Editing a nanobody against a Glomeromycetes protein

The target is a ribosomal protein/NADH dehydrogenase domain-containing protein from Glomeromycetes, possibly a single domain of it.

Target sequence: MSKNIVKKIPISNLSRKIIDLRTGLGAVKLKPVVKKISLVYSVKNDNAGARYFKKENLPRIIYNNPGLPIEVSVLKEKGVKPTLTIEFDNSKDEIIDLTKKMSEDICIEFIQITDAKPAILI

Starting nanobody, numbered sequentially along its chain: QVQLVESGGGLVQAGGSLRLSCAASGSISSLKWMGWYRQAPGKQRDFLAVIFSNGSIYYADSVKGRFTISRDNAKNTAYLQMNSLKVEDTAVYYCAAQDRVSRSSPYWGQGTQVTVSS

Co-folded model of the target and the binder:
């Protein structure tokens, strides 16, 4: 905590970091039937939505679902279709086509497909 | 097959409040979520808030604490209460909704103009 400075770390700053991961778009608890998530996209395509989903939404999903296998494959080839795959226990995989979708729309679709609950109830 | 009609936009002074409404009609029995977006001139569409049929609510970080989304399920109407409005909130506000996942685009309203003057 103290590293050569005699002052306190503001509790509001620490609480804000935790609140940011526990609230907002992607801060969800997934049902046990969700077994794995796989994100694939290429830096050579116009995949801003997939890239921002990895950067903005996925950290919240990871934080609130410890132990869930999550794979991210960022490729360098042209023509790669950006996808988010959700594997279910004893059910067909669901594949979300991320083409031309914004990161928020991807996350909304993910929440709907998984029937996820908020990480904390507000 | 679903029509969304926004209302409640207008001119308001900075610091003021507005409440937007979005009435859904048509084949609405299976709507899974309703949400609000906005678009300022020359900018990309911004996500603001979404409410799911299971009651869960999510906000964009930029409006959390100032905007509140709610839904009247009996009327199939979503609301956006906007408080502490800033000039930067000036935009066309759009309602969106979806009844299925992965196989269709969301339905969109025509938009309602919100103008915040200083």
């Amino acid at each position: 905590m103290s590293k050569n400075i005699v002052k306190k770390i503001p509790i509001s700053n620490l609480s804000r970091k935790i609140i940011d991961l526990r609230t907002g778009l992607g801060a969800v608890k997934l049902k046990p039937v969700v077994k794995k998530i796989s994100l694939v996209y290429s830096v050579k395509n116009d995949n801003a939505g997939a890239r921002y989903f990895k950067k903005e939404n996925l950290p919240r999903i990871i934080y609130n679902n410890p132990g869930l296998p999550i794979e991210v494959s960022v490729l360098k080839e042209k023509g790669v279709k950006p996808t988010l795959t959700i594997e279910f226990d004893n059910s067909k995989d669901e594949i979300i086509d991320l083409t031309k979708k914004m990161s928020e729309d991807i996350c909304i679709e993910f929440i709907q497909i998984t029937d996820a609950k908020p990480a904390i109830l507000i | 097959q679903v029509q969304l009609v926004e209302s409640g936009g207008g001119l308001v002074q900075a610091g003021g409040s507005l409440r937007l409404s979005c009435a859904a009609s048509g084949s609405i029995s299976s709507l899974k979520w309703m949400g609000w977006y906005r678009q300022a001139p020359g900018k990309q569409r911004d996500f603001l808030a979404v409410i799911f049929s299971n009651g869960s609510i999510y906000y964009a970080d930029s409006v959390k604490g100032r905007f509140t989304i709610s839904r009247d399920n009996a009327k199939n109407t979503a609301y956006l209460q906007m408080n502490s409005l800033k000039v930067e909130d000036t935009a066309v506000y759009y309602c969106a909704a979806q009844d299925r996942v992965s196989r269709s685009s969301p339905y969109w309203g025509q938009g309602t103009q919100v103008t915040v003057s200083s």

All structures and binding outcomes here come from computation, and none has been measured.

Variant 1. Problem: The starting nanobody is the current lead, and it has no reliable pose, so its residues have no known target partners. What does glutamine in place of Trp33, in its CDR1 loop, do? Solution: The edit is predicted to be harmful and is dropped. The pose stays uncertain, though losing a broad aromatic ring may remove surface useful for packing.

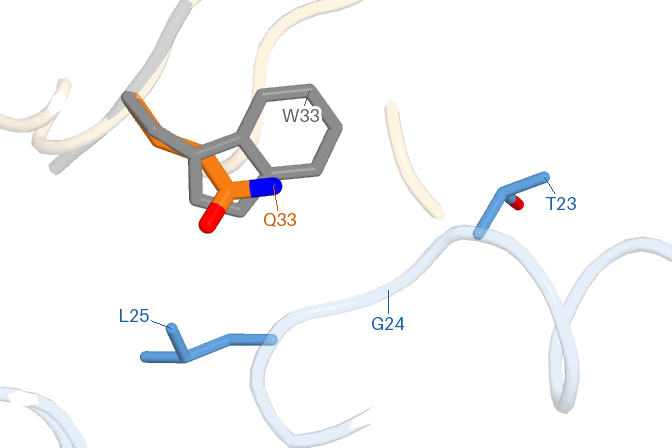
Glutamine in place of Trp33 near target Thr23, Gly24 and Leu25, with the old binder overlaid on the new pose, the old side chain gray, the new one orange and target residues blue. Dashes in these pictures mark polar contacts in a single prediction; the text follows the consensus of the predictions, so the two can differ.

Variant 2. Problem: Neither Trp33 nor CDR2's Tyr58 has an established contact. How does the binder fare with phenylalanine in place of Trp33 and glutamate in place of Tyr58? Solution: Together they are predicted to be harmful. No dependable pose emerges. One ring shrinks and another gives way to a charge, and either could be responsible.

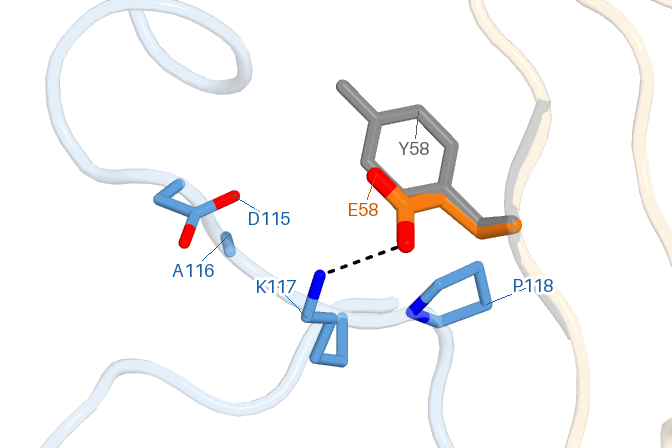
Glutamate in place of Tyr58 near target Asp115, Ala116, Lys117 and Pro118, with the old binder overlaid.

Variant 3. Problem: Binder Asn54, in CDR2, has no known partner. What follows from leucine in place of Asn54? Solution: The prediction is that this is harmful. Docking remains unresolved. Leucine is similar in size but lacks the amide, so lost hydrogen bonding is one possible cause.

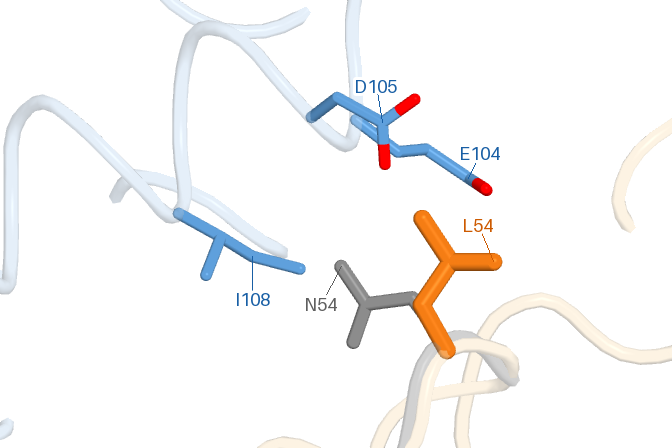
Leucine in place of Asn54 near target Glu104, Asp105 and Ile108, with the old binder overlaid.

Variant 4. Problem: Binder Val50 and Ser56 both lie in CDR2, with contacts undetermined. What about phenylalanine in place of Val50 and leucine in place of Ser56? Solution: This pair is predicted to be harmful. Both edits add hydrophobic bulk without settling the pose, and their effects cannot be separated.

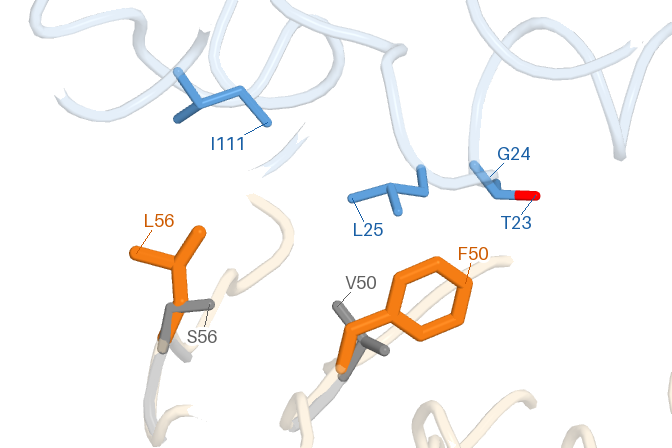
Phenylalanine in place of Val50 and leucine in place of Ser56 near target Thr23, Gly24, Leu25 and Ile111, with the old binder overlaid.

Variant 5. Problem: With no partners assigned to either CDR2 residue, what comes of arginine in place of Ser56 and tryptophan in place of Tyr58? Solution: The combination is predicted to be harmful. The binder's placement is still doubtful. Two larger side chains might crowd this face, but no contacts confirm that.

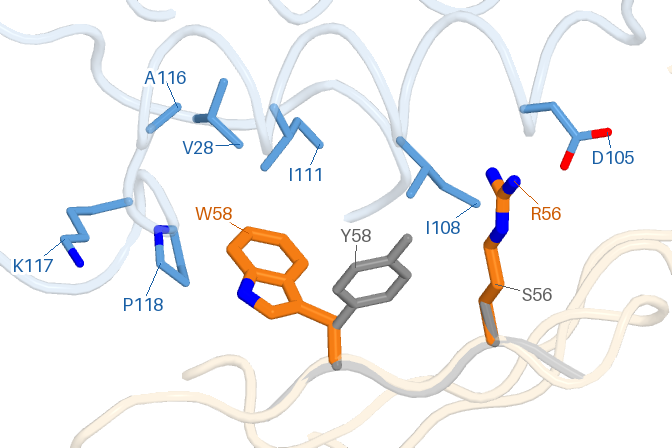
Arginine in place of Ser56 and tryptophan in place of Tyr58 near target Val28, Ile108, Ile111 and Pro118, with the old binder overlaid.

Variant 6. Problem: Binder Ser56 still has no defined contact. What is the effect of threonine in place of Ser56? Solution: Alone, this edit is predicted to be harmful, and the pose is again unreliable. Threonine keeps the hydroxyl but branches next to the backbone, which may restrict the shape of CDR2.

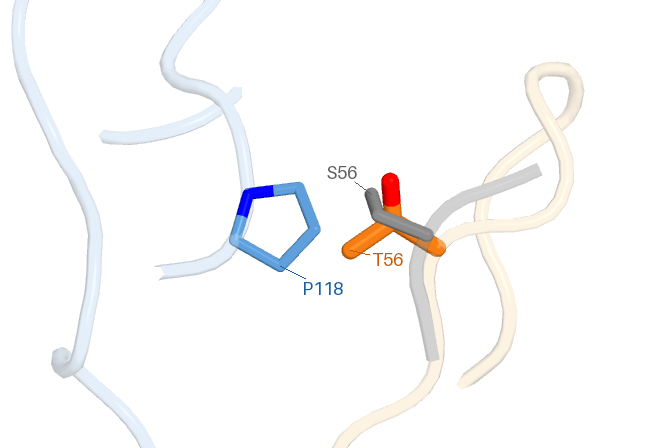
Threonine in place of Ser56 near target Pro118.

Variant 7. Problem: Trp33 in CDR1 and Asp99 in CDR3 have no established partners. How do isoleucine in place of Trp33 and tyrosine in place of Asp99 perform? Solution: The two are predicted to be harmful together and yield no trustworthy pose. Every replacement of Trp33 so far has lost ground, which hints that its ring matters, although only glutamine was tried alone.

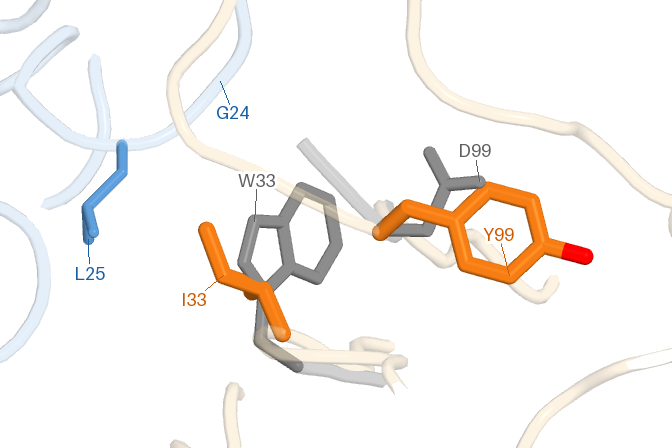
Isoleucine in place of Trp33 and tyrosine in place of Asp99 near target Gly24 and Leu25, with the old binder overlaid.

Variant 8. Problem: What Asn54 touches from CDR2 remains unknown. What does serine in place of Asn54 do? Solution: It is predicted to be harmful, with docking still unsettled. Since both polar serine and nonpolar leucine fall short, asparagine's particular reach or backbone preference may count.

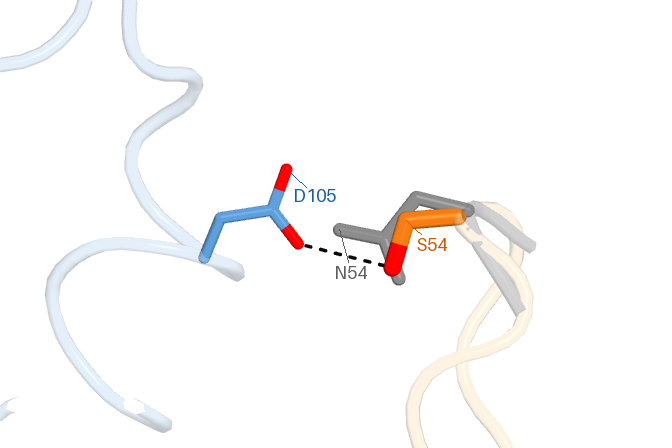
Serine in place of Asn54 near target Asp105, with the old binder overlaid.

Variant 9. Problem: Lys32, in the binder's CDR1, has no assigned contact. How does histidine in place of Lys32 compare? Solution: Histidine is predicted to be harmful here. It is shorter, stiffer and mostly uncharged, but without a firm pose the contacts cannot explain the result.

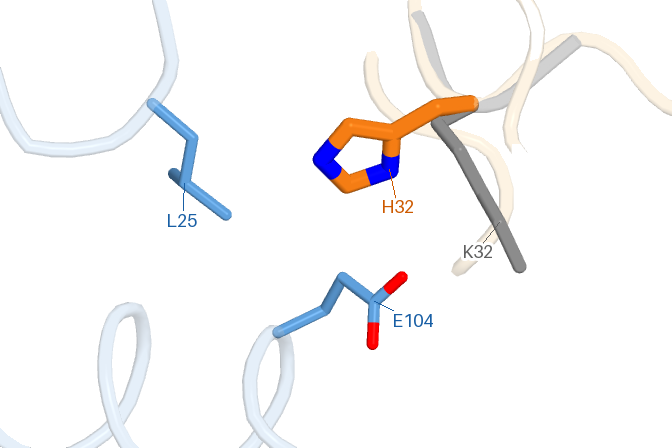
Histidine in place of Lys32 near target Leu25 and Glu104, with the old binder overlaid.

Variant 10. Problem: Tyr59, at the end of CDR2, has no known target neighbor. What happens with isoleucine in place of Tyr59? Solution: The edit is predicted to be harmful. The pose remains uncertain and offers no explanation.

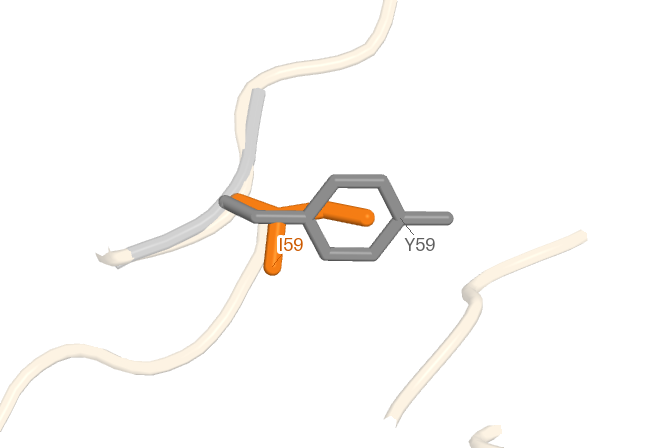
Isoleucine in place of Tyr59, with no target residue close enough to be drawn.

Variant 11. Problem: The contacts of Tyr58 in CDR2 are still undetermined. What results from arginine in place of Tyr58? Solution: Arginine is predicted to be harmful and brings no reliable pose. Glutamate and tryptophan also appeared in weaker variants, alongside other edits, so a ring of tyrosine's size may suit this position.

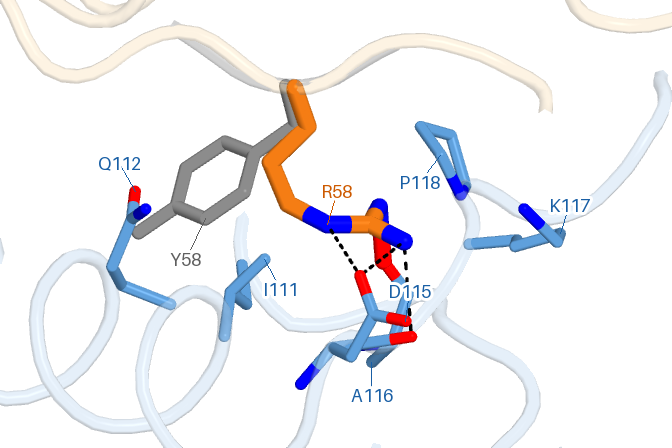
Arginine in place of Tyr58 near target Ile111, Gln112, Asp115 and Pro118, with the old binder overlaid.

Variant 12. Problem: Val50, at the start of CDR2, has no defined partner. How does leucine in place of Val50 fare? Solution: This change is predicted to be harmful, and the binder's position stays unclear. Taken with the earlier phenylalanine variant, it suggests limited room here.

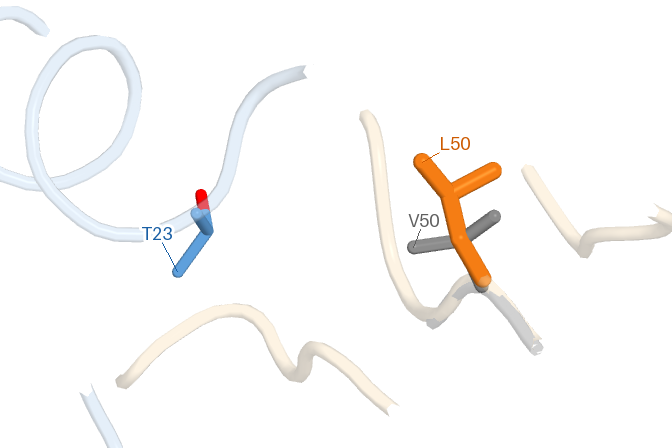
Leucine in place of Val50 near target Thr23, with the old binder overlaid.

Variant 13. Problem: Ser56, in CDR2, remains without a known partner. What does aspartate in place of Ser56 do? Solution: The edit is predicted to be very helpful, and this variant becomes the current lead. A credible pose appears, in which binder Asp56 forms a salt bridge with target Lys117 and rests against target Pro118. The charge pair may help anchor the loop. Aspartate also tolerates tight turns better than threonine does, so backbone shape could contribute.

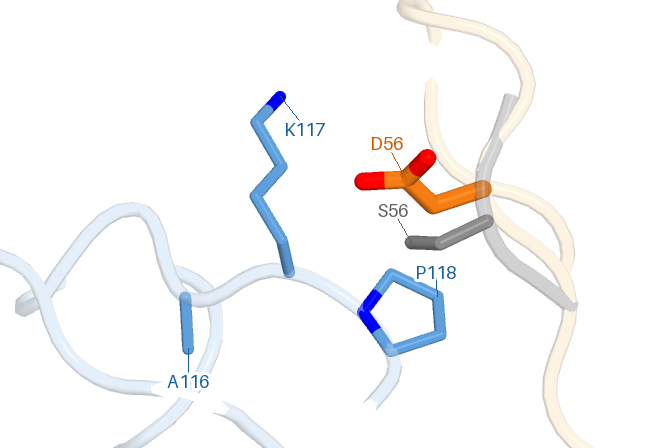
Aspartate in place of Ser56 near target Ala116, Lys117 and Pro118.

Variant 14. Problem: In the current lead, Asp99 of CDR3 only grazes target Gln112. What follows from threonine in place of Asp99? Solution: Threonine is predicted to be helpful and is carried forward with Asp56. It makes the same faint contact with Gln112, while binder framework residue Gln44 now packs against target Met102. The local contacts do not explain the gain. Removing a charge may subtly change how CDR3 sits.

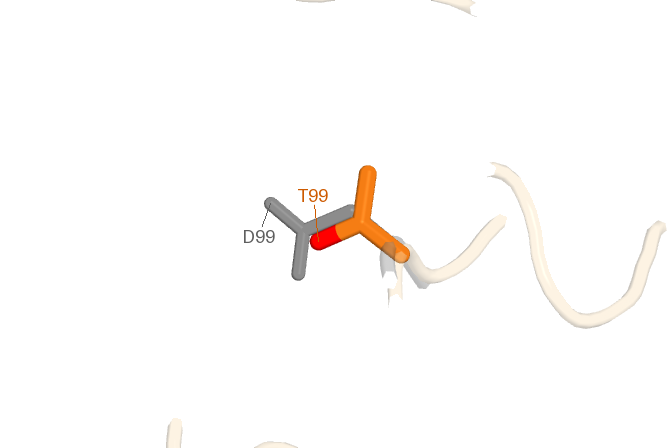
Threonine in place of Asp99, with no target residue close enough to be drawn.

Variant 15. Problem: Binder Asp56 pairs with target Lys117 and lies against target Pro118. What is the effect of glycine in place of Asp56? Solution: Glycine is predicted to be very helpful, so the current lead now carries Gly56 and Thr99. The salt bridge disappears, Gly56 just brushes Pro118, and binder Gln44 leaves target Met102. However, binder Asn54 gains a hydrogen bond to the backbone of target Ala116. Glycine's flexibility and lack of a side chain probably let CDR2 settle into a better fit. Backbone shape could also explain why aspartate beats serine while threonine does not, and the salt bridge appears dispensable.

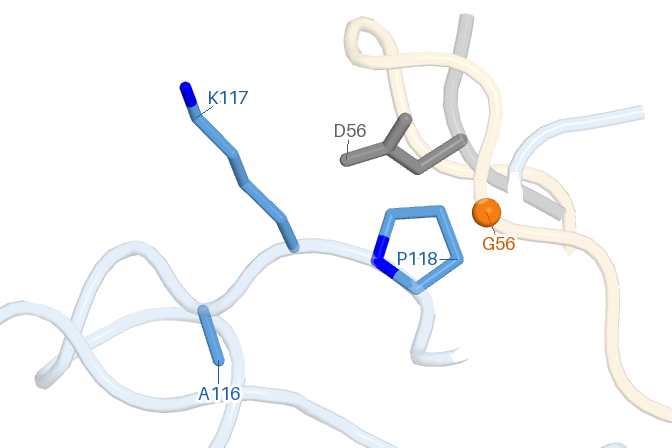
Glycine in place of Asp56 near target Ala116, Lys117 and Pro118.

Variant 16. Problem: Binder Lys32 packs against target Gln112 and forms a salt bridge with target Asp115, while Ser53 in CDR2 has no lasting contact. What comes of methionine in place of Lys32 and aspartate in place of Ser53? Solution: The pair is predicted to be helpful, and both edits enter the current lead. Met32 lies against Gln112 and Asp115, and binder Arg100 takes over the salt bridge to Asp115. Asp53 makes no lasting contact either. Methionine's long, flexible chain may preserve lysine's packing while leaving the acid free for arginine, but neither edit can be credited alone.

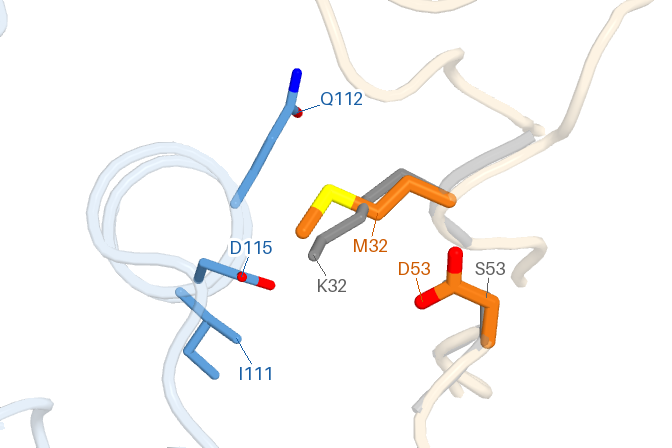
Methionine in place of Lys32 and aspartate in place of Ser53 near target Ile111, Gln112 and Asp115.

Variant 17. Problem: Binder Met32 rests against target Gln112 and Asp115, and Arg100 in CDR3 pairs with that same Asp115. What happens with lysine in place of Met32 and serine in place of Arg100? Solution: The exchange is predicted to be harmless but brings no clear gain, so the current lead stays. Lys32 packs against Gln112 and recovers its salt bridge to Asp115, while Ser100 only skims Gln112. It seems that one positive partner serves Asp115, whichever loop supplies it.

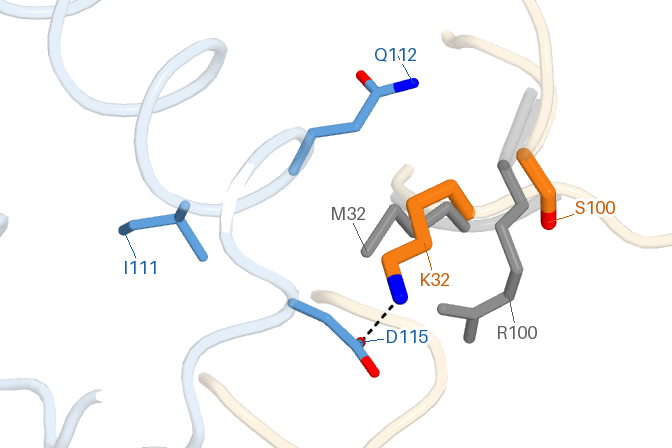
Lysine in place of Met32 and serine in place of Arg100 near target Ile111, Gln112 and Asp115.

The best design overall is variant 16, with methionine in place of Lys32, aspartate in place of Ser53, glycine in place of Ser56 and threonine in place of Asp99. It is predicted to bind far better than the starting nanobody, and its interface is modelled with confidence.

Final sequence: QVQLVESGGGLVQAGGSLRLSCAASGSISSLMWMGWYRQAPGKQRDFLAVIFDNGGIYYADSVKGRFTISRDNAKNTAYLQMNSLKVEDTAVYYCAAQTRVSRSSPYWGQGTQVTVSS

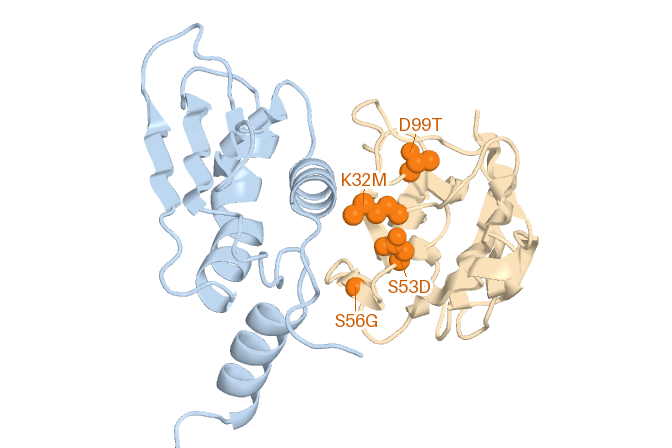
The final complex, with the target pale blue, the binder pale orange and side chains that differ from the start as orange spheres.

Against this target, the predictions favor aromatic and compact hydrophobic side chains over the patch formed by target Leu25, Val28, Ile108 and Ile111. Binder Trp33, Phe47, Val50 and Phe52 all pack against Ile108. Phe52 also reaches Ile111, Phe47 meets Leu25 and Glu104, and Tyr58 covers Leu25, Val28 and Ile111.

Around that patch, they favor matched polar partners. Target Gln112 forms hydrogen bonds with binder Trp33 and with the backbone at Thr99 and Ser102, and binder Tyr37 hydrogen bonds to target Asp105. Binder Arg103 pairs with target Glu94 and packs against Ile113. Target Asp115 suits a positive partner, either Arg100 with Met32 packed alongside or lysine at binder position 32.

The largest predicted gains come at binder position 56, where glycine does best and Asn54 then reaches the backbone of target Ala116. Threonine is preferred to aspartate at binder position 99.

The predictions argue against replacing binder Trp33, Asn54, Tyr58 or Tyr59, enlarging Val50, or using histidine at 32 or bulky or branched residues at 56. Those lessons are less certain, because they come from variants without reliable poses, some with paired edits. Binder Asp61 also remains close to target Asp20, a possible repulsion that no variant tests.